The site on this bacterial PAAR motif-containing protein posed a mixed chemical problem. It offered a strand edge with backbone groups available for hydrogen bonding, a valine-rich surface, and loops bearing arginine, serine and threonine. A binder had to cover the greasy part while giving the polar groups around it suitable partners.

Target sequence: MHVAATIMCPHGGRGTVQSTQARVTVSGNAAATVADTYTVTGCPLNVSGKPQPCVTIRWPGPAVRVTVNGSPVVLSTSTGVCQSAEQAPQGPPSVPGVQPRAVAQ

Starting design, an 88-residue minibinder: SYVMKAPLPGGTEIEAQAPDPEDAPVAVLVLAEIVIEFYAKSGKMSDKMRKKFKKLLKSFAKAAAKDEKAERPEEFIEEFLNFLKILQ

Computed backbone of the complex, before any changes:
């Protein structure tokens, strides 16, 4: 997975990746790692009239051996959890199968 | 800089780059993990083949971590790409 990958929370919020490294890129974007910052915006989750949006994503169990700067790479199949501002789990993120295409076009 | 390319299911290419050539083993490992994931999700990779790829990756990662095989990614790349040709 790389920083330009499409990431979604279970409620339609969009996840973005802030990279912490430039040593390795995939299709012109930094490879995503557990140590990167994952932010969700636009999550509409409301529980009994109280907004409870997803705001961050964590990857508690990266299944990969490959690291960059000592931090495991995140794959689209890695186990993740979307969290509220209170760090309450809100369900797993999804990474839709968007194939990177040449950026030049 | 160092660049490695590999075919995905369906023929589209994906590439990994390392601006510093000394990071070539890291770029190779990252690309290989991503490509294996795509082939596994596509249904084109059997469990036996996936285990074979994982063993190949583990062996290369151990050599690269010992700082002795930065100059030998070509052997891993050739074997890896040959396996992918079988899946095409």
């Amino acid at each position: 997975m790389h920083v330009a990958a499409t990431i979604m929370c279970p409620h339609g919020g969009r996840g973005t990746v802030q990279s912490t490294q430039a040593r390795v890129t995939v299709s012109g974007n930094a490879a995503a790692t557990v140590a990167d910052t994952y932010t969700v915006t636009g999550c509409p989750l409301n529980v009994s009239g109280k907004p409870q949006p997803c705001v961050t994503i964590r990857w508690p169990g990266p299944a990969v051996r490959v690291t960059v700067n000592g931090s495991p790479v995140v794959l689209s199949t890695s186990t993740g959890v979307c969290q509220s501002a209170e760090q309450a789990p809100q369900g797993p993120p999804s990474v839709p199968g968007v194939q990177p295409r040449a950026v030049a076009q | 800089s160092y660049v490695m390319k590999a075919p995905l299911p369906g023929g589209t290419e994906i590439e990994a780059q390392a601006p510093d050539p000394e990071d070539a083993p890291v770029a190779v490992l990252v690309l290989a993990e991503i490509v294996i994931e795509f082939y596994a999700k596509s249904g084109k990779m059997s469990d036996k083949m996936r285990k074979k790829f994982k063993k190949l990756l583990k062996s290369f990662a151990k050599a690269a971590a010992k700082d002795e095989k930065a100059e030998r990614p070509e052997e891993f790349i050739e074997e890896f790409l040959n396996f992918l040709k079988i899946l095409q």

All structures and binding effects described here were computed, not measured.

At the start, the binder's second strand paired with the target's backbone at T25 and S27, while its first helix lay across the valines and reached target S76 and T77. Each variant was compared with the reference, meaning the best design up to that point. Swaps always name binder residues.

## Variant 1: V26S/V30I

V26 and V30, in the binder's first helix, both rested against target V24. Predicted binding was weaker with V26S/V30I, and the swaps were dropped. No reliable pose emerged. A hydroxyl among valines or a bulkier side chain at 30 could each have been responsible.

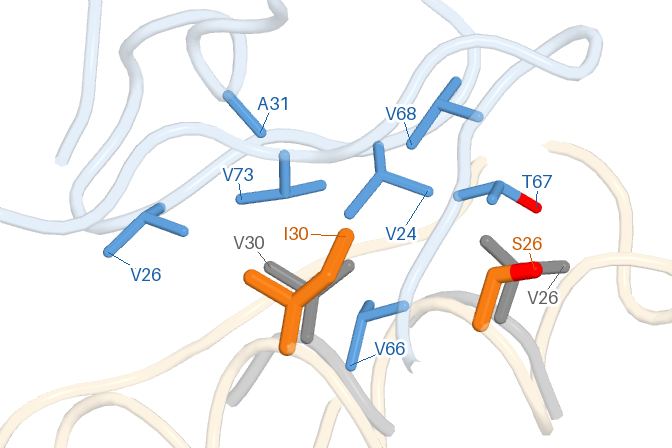
V26S/V30I near target V24, V26 and V73, with old side chains gray, new ones orange and target residues blue, as in all close-ups. Dashes in these pictures mark polar contacts in a single prediction; only those that persist from model to model count as bonds in the text.

## Variant 2: D23A/E33I

Binder loop residue D23 formed a salt bridge with target R23, and helix residue E33 lay against target V64 and V66. D23A/E33I brought a large predicted loss and was discarded. The binder could not be placed with confidence. Both swaps removed a carboxylate, so lost polar pairing may have contributed.

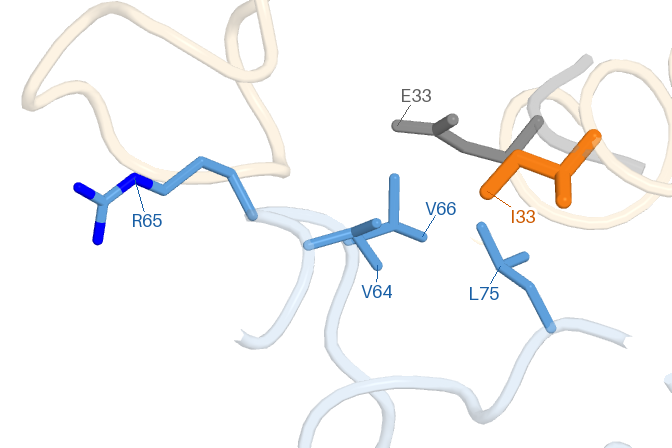
E33I beside target V64, R65, V66 and L75.

## Variant 3: D23Q/A27G

This variant replaced D23, the partner of target R23, and A27, a helix residue touching target V24. Computed binding went down, so the reference stayed. The pose shifted: Q23 leaned on target V24, G27 made little contact, and binder D20 took over the salt bridge. Glycine may have loosened the helix, which lost several packing contacts.

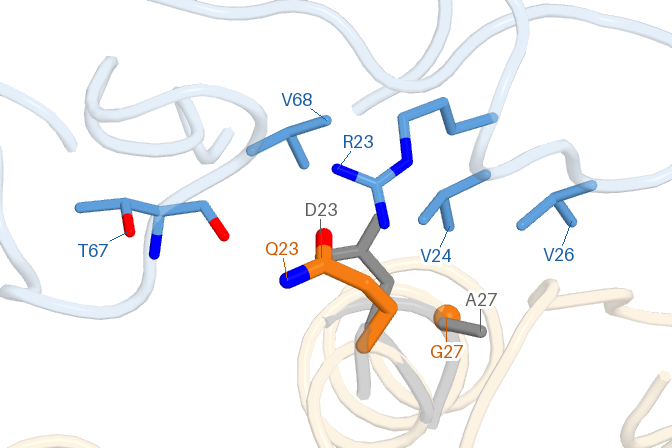
D23Q/A27G near target R23, V24 and V26, with the old binder laid onto the new pose.

## Variant 4: A16Y/E37S

On the binder's strand, A16 grazed target T25 and V26. On its helix, E37 hydrogen-bonded to target S76 and T77 and packed against target L75. A16Y/E37S was computed to be unfavorable and was not kept. The pose was uncertain. Tyrosine may have crowded the strand pairing, or serine may have fallen short of the loop.

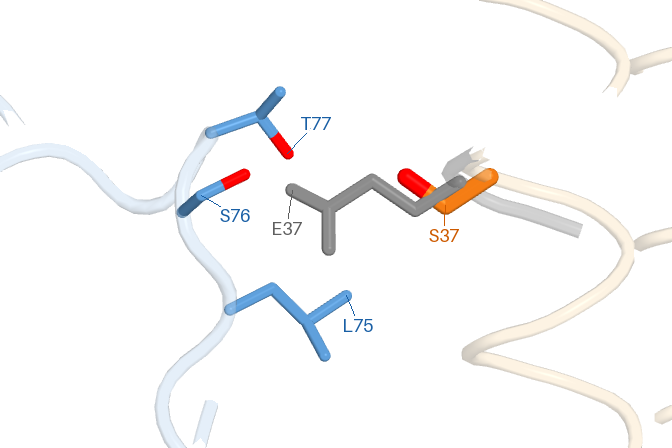
E37S near target L75, S76 and T77, with the variant laid onto the earlier pose.

## Variant 5: Q17T/P19E

Binder strand residue Q17 paired through its backbone with target T25, and P19, in the following loop, brushed target A22 and R23. Predicted binding was stronger with Q17T/P19E, which became the reference.

T17 kept the pairing, while E19 packed against target R23 and added a backbone hydrogen bond to it. The pose shifted, bringing binder V26 onto target V73. Threonine suits strands, and replacing proline frees a backbone NH, so both swaps may have helped extend the pairing.

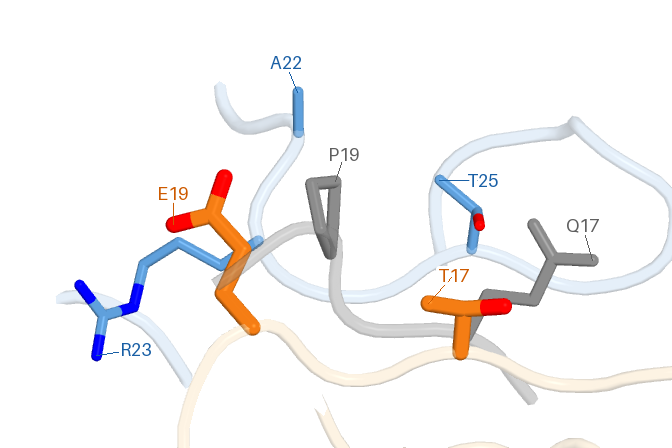
Q17T/P19E alongside target A22, R23 and T25.

## Variant 6: E33K/I34H

In the new pose, binder E33 hydrogen-bonded to target M1 and S76, and its neighbor I34 packed against target H2, V26 and V98. Computed binding fell steeply with E33K/I34H, and the pair was set aside. No dependable pose was found. Lysine cannot accept hydrogen bonds as a carboxylate does, and histidine probably suited the largely nonpolar contact less well.

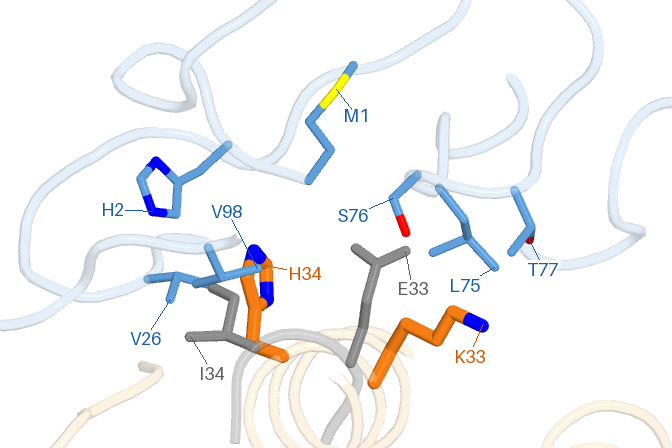
E33K/I34H among target M1, H2, V26, S76 and V98.

## Variant 7: E13I/P25H

Binder strand residue E13 had no consistent target contact, and P25, in the first helix, only skimmed target V66. E13I/P25H was predicted to be very harmful and was dropped. The pose became uncertain, which such sparse contacts did not explain.

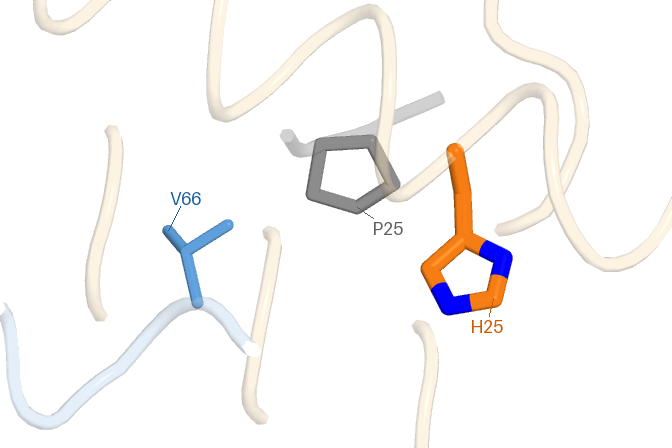
P25H near target V66.

## Variant 8: E37Q/K54L

Binder E37 now lacked a steady partner, while K54, in the second helix, lightly touched target S76 and T77. Predicted binding was much weaker with E37Q/K54L, so the reference stood. No convincing pose resulted, and the old contacts gave no clear reason.

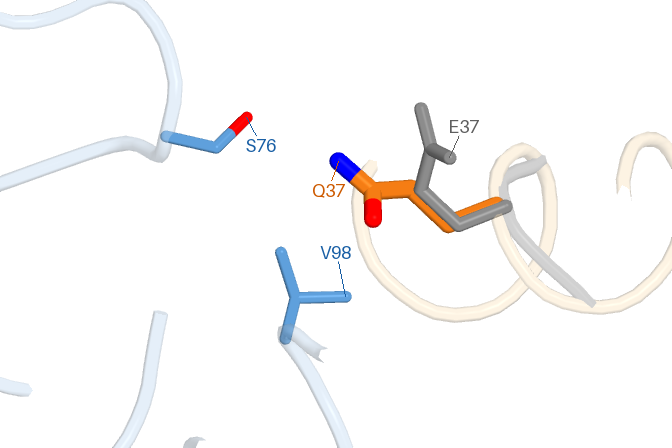
E37Q near target S76 and V98, with the variant laid onto the earlier pose.

## Variant 9: E15T/E33D

Binder strand residue E15 paired with the backbone of target S27, and E33 hydrogen-bonded to target M1 and S76. E15T/E33D gave a predicted gain and became the reference.

T15 preserved the pairing. D33 gave up target M1 but still packed against target L75 and bonded to both the backbone and side chain of target S76. Binder V30 moved onto target A31 and V73. A shorter acid may have let the helix seat better, or threonine may have steadied the strand.

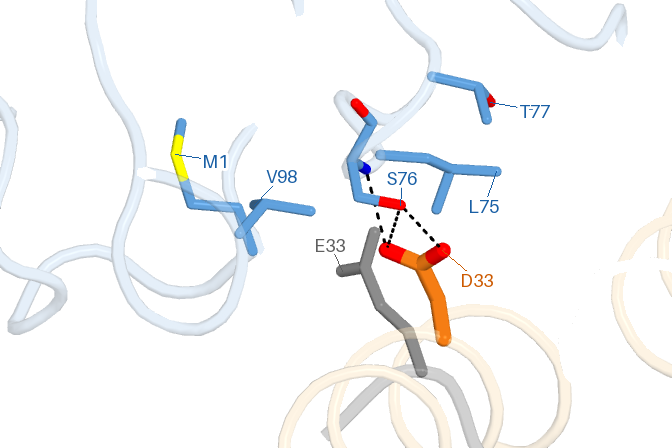
E33D beside target M1, L75, S76 and T77.

## Variant 10: I14M/E37I

Binder strand residue I14 packed against target V26, and E37 against target S76. I14M/E37I was computed to be strongly unfavorable and was rejected. The binder had no trustworthy placement. Flexible methionine may have supported the strand less well, and isoleucine put a greasy group beside a polar loop.

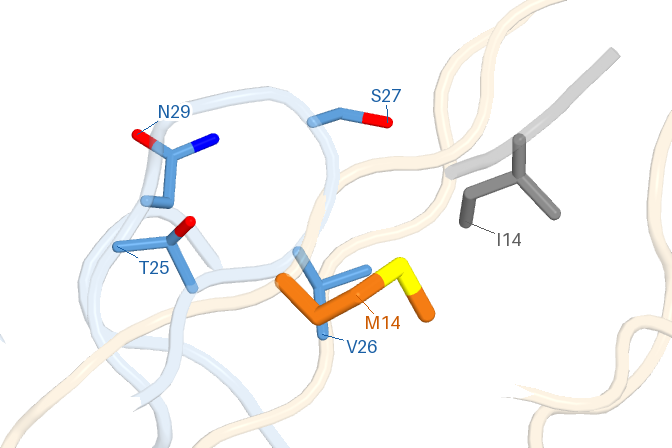
I14M near target T25, V26 and S27, with the variant laid onto the earlier pose.

## Variant 11: A18Q/K41D

A18, on the binder's strand, just reached target R23 and V24, while helix residue K41 rested on target G97. A large predicted loss followed A18Q/K41D, and neither swap was kept. The pose was unreliable. Glutamine may have lacked room, or aspartate may have been repelled by the loop's backbone carbonyls.

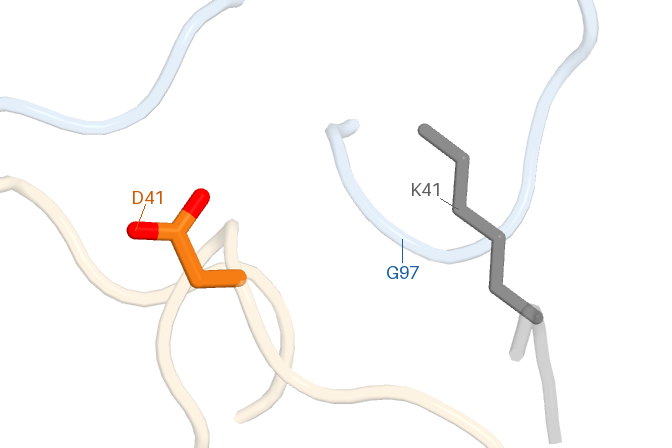
K41D near target G97, with the variant laid onto the earlier pose.

## Variant 12: V30I/K41R

Binder V30 nestled among target V26, A31 and V73, and K41 lay on target G97. With V30I/K41R, computed binding went down and the reference was retained.

R41 hydrogen-bonded to the backbone of target V95 and P96, but I30 kept only its contact with target V73. Both variants containing V30I lost ground, suggesting a space sized for valine, although the swap was never tested alone.

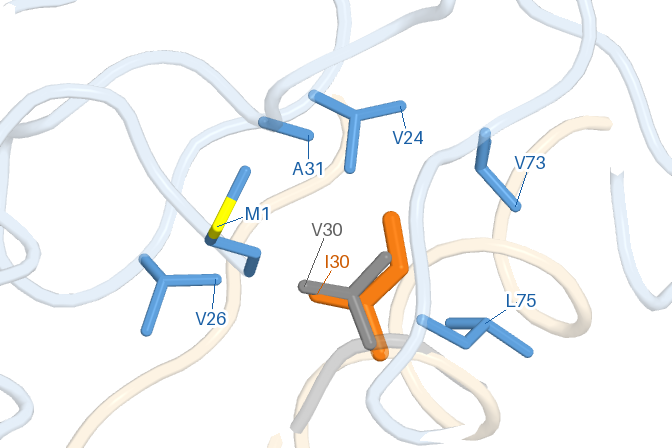
V30I among target V26, A31 and V73.

## Variant 13: L31Y/A65L

L31, in the binder's first helix, grazed target V26, and A65, in the second, grazed target V66. Predicted binding was far weaker with L31Y/A65L, which was abandoned. Y31 still made little contact, while L65 packed against target R65 and V66. That added contact did not explain the loss; the larger side chains may have strained the binder's own packing.

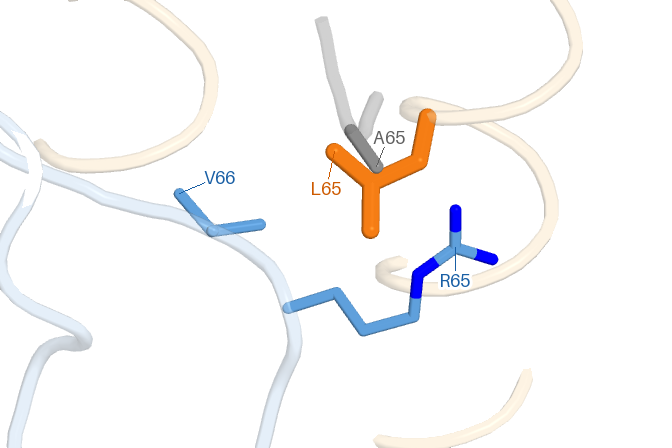
A65L beside target R65 and V66.

## Variant 14: A16E/E37R

Binder A16 sat at the fringe of target T25 and V26, and E37 packed against target S76. A16E/E37R was predicted to be very harmful and was not carried forward.

E16 made only glancing contacts, R37 lay on target V98 instead of S76, and binder V30 lost target V26. Charge beside the valines or the charge reversal at 37 may have unsettled the helix.

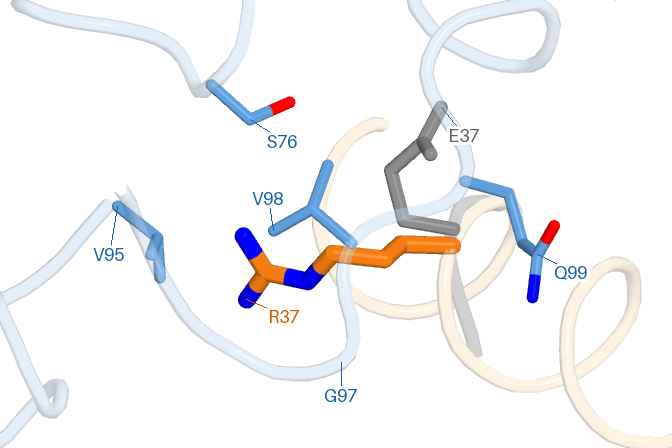
E37R near target S76, G97 and V98.

## Variant 15: K54M/K58H

In the binder's second helix, K54 hydrogen-bonded to target S76, whereas K58 had no lasting contact. Computed binding went up with K54M/K58H, making it the reference.

M54 gave up the hydrogen bond and only brushed the loop. H58 packed against target A63 and T77 and hydrogen-bonded to the latter. A ring able to do both plausibly anchored this helix, though M54 may have contributed too.

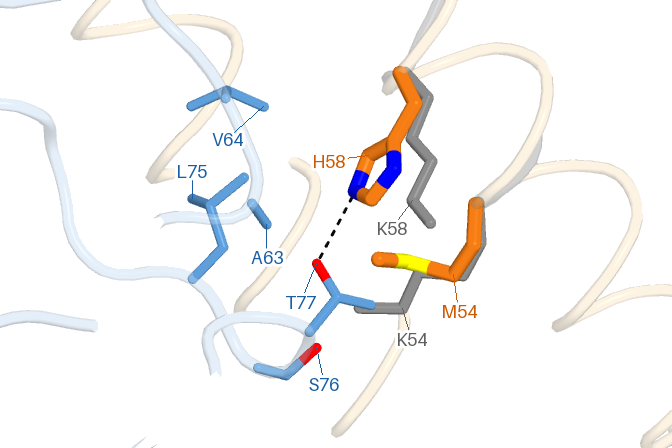
K54M/K58H near target A63, S76 and T77.

## Variant 16: E22S/I34E

Binder loop residue E22 had no stable partner, while I34 packed against target M1, H2 and V26. E22S/I34E produced a predicted loss and was dropped.

S22 scarcely reached target R23. E34 traded the packing for a hydrogen bond to target S27, and binder I14 and V30 also lost contacts. As with histidine earlier, a polar group at 34 seemed a poor substitute for isoleucine.

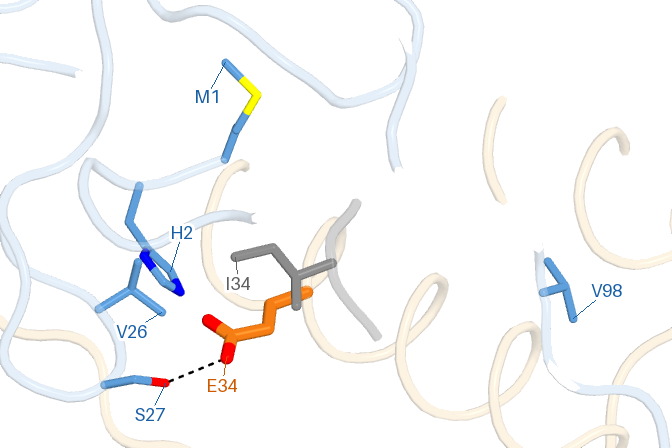
I34E near target M1, H2, V26 and S27.

## Variant 17: V26A/L29V

In the first helix, binder V26 packed against target V24, V68 and V73, and L29 against target V66. V26A/L29V was predicted to be harmless but offered no gain, so the reference stayed.

A26 only skimmed the valines, V29 packed against target L75, and binder D20 lost its salt bridge to target R23. These positions apparently tolerated smaller nonpolar residues, at least together.

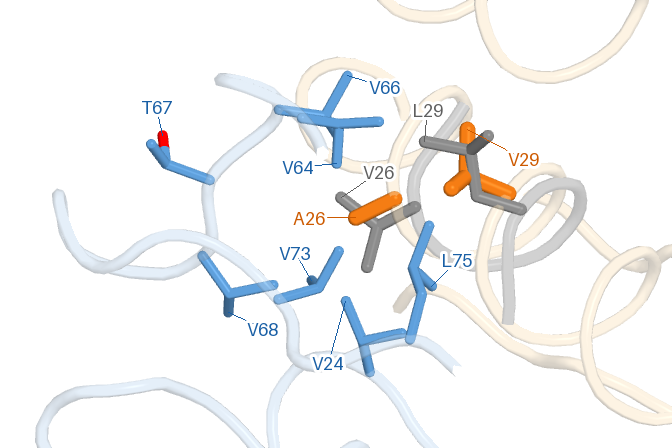
V26A/L29V near target V24, V66, V73 and L75.

## What the predictions favor

The best design was variant 15, which combined Q17T/P19E, E15T/E33D and K54M/K58H. Its predicted binding was much stronger than that of the starting design, and its interface was modelled with confidence.

Final sequence: SYVMKAPLPGGTEITATAEDPEDAPVAVLVLADIVIEFYAKSGKMSDKMRKKFMKLLHSFAKAAAKDEKAERPEEFIEEFLNFLKILQ

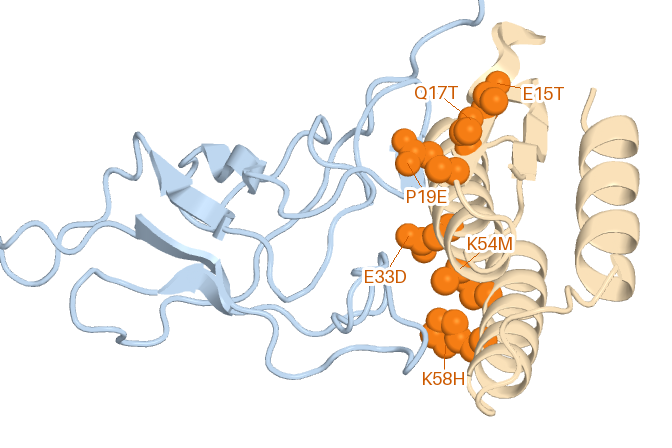
The final complex, with the target pale blue, the binder pale orange and side chains that differ from the start shown as orange spheres.

Because swaps came in pairs, preferences at single positions remain inferences. The predictions favor a binder strand that pairs with target S27, T25 and R23 through positions 15, 17 and 19, with threonine at the first two and glutamate rather than proline at the last. Binder D20 and D23 supplied salt bridges to target R23, although the one from D20 appeared dispensable.

The target's valine-rich surface was best matched by aliphatic side chains: binder I14, V30 and I34 around target V26, with some freedom of size at binder 26 and 29. Binder F38 covered target V98 and P100. At the polar rim, the predictions favor D33 against target S76, H58 against target T77, and K41 toward the backbone of target V95. They also favor keeping E37, since every variant replacing it lost ground.

Changes to avoid, on this evidence, are enlarging the binder's alanines at 16, 18 and 65, adding bulk at 30 or 31, making 34 polar, and removing the acids at 23 and 33.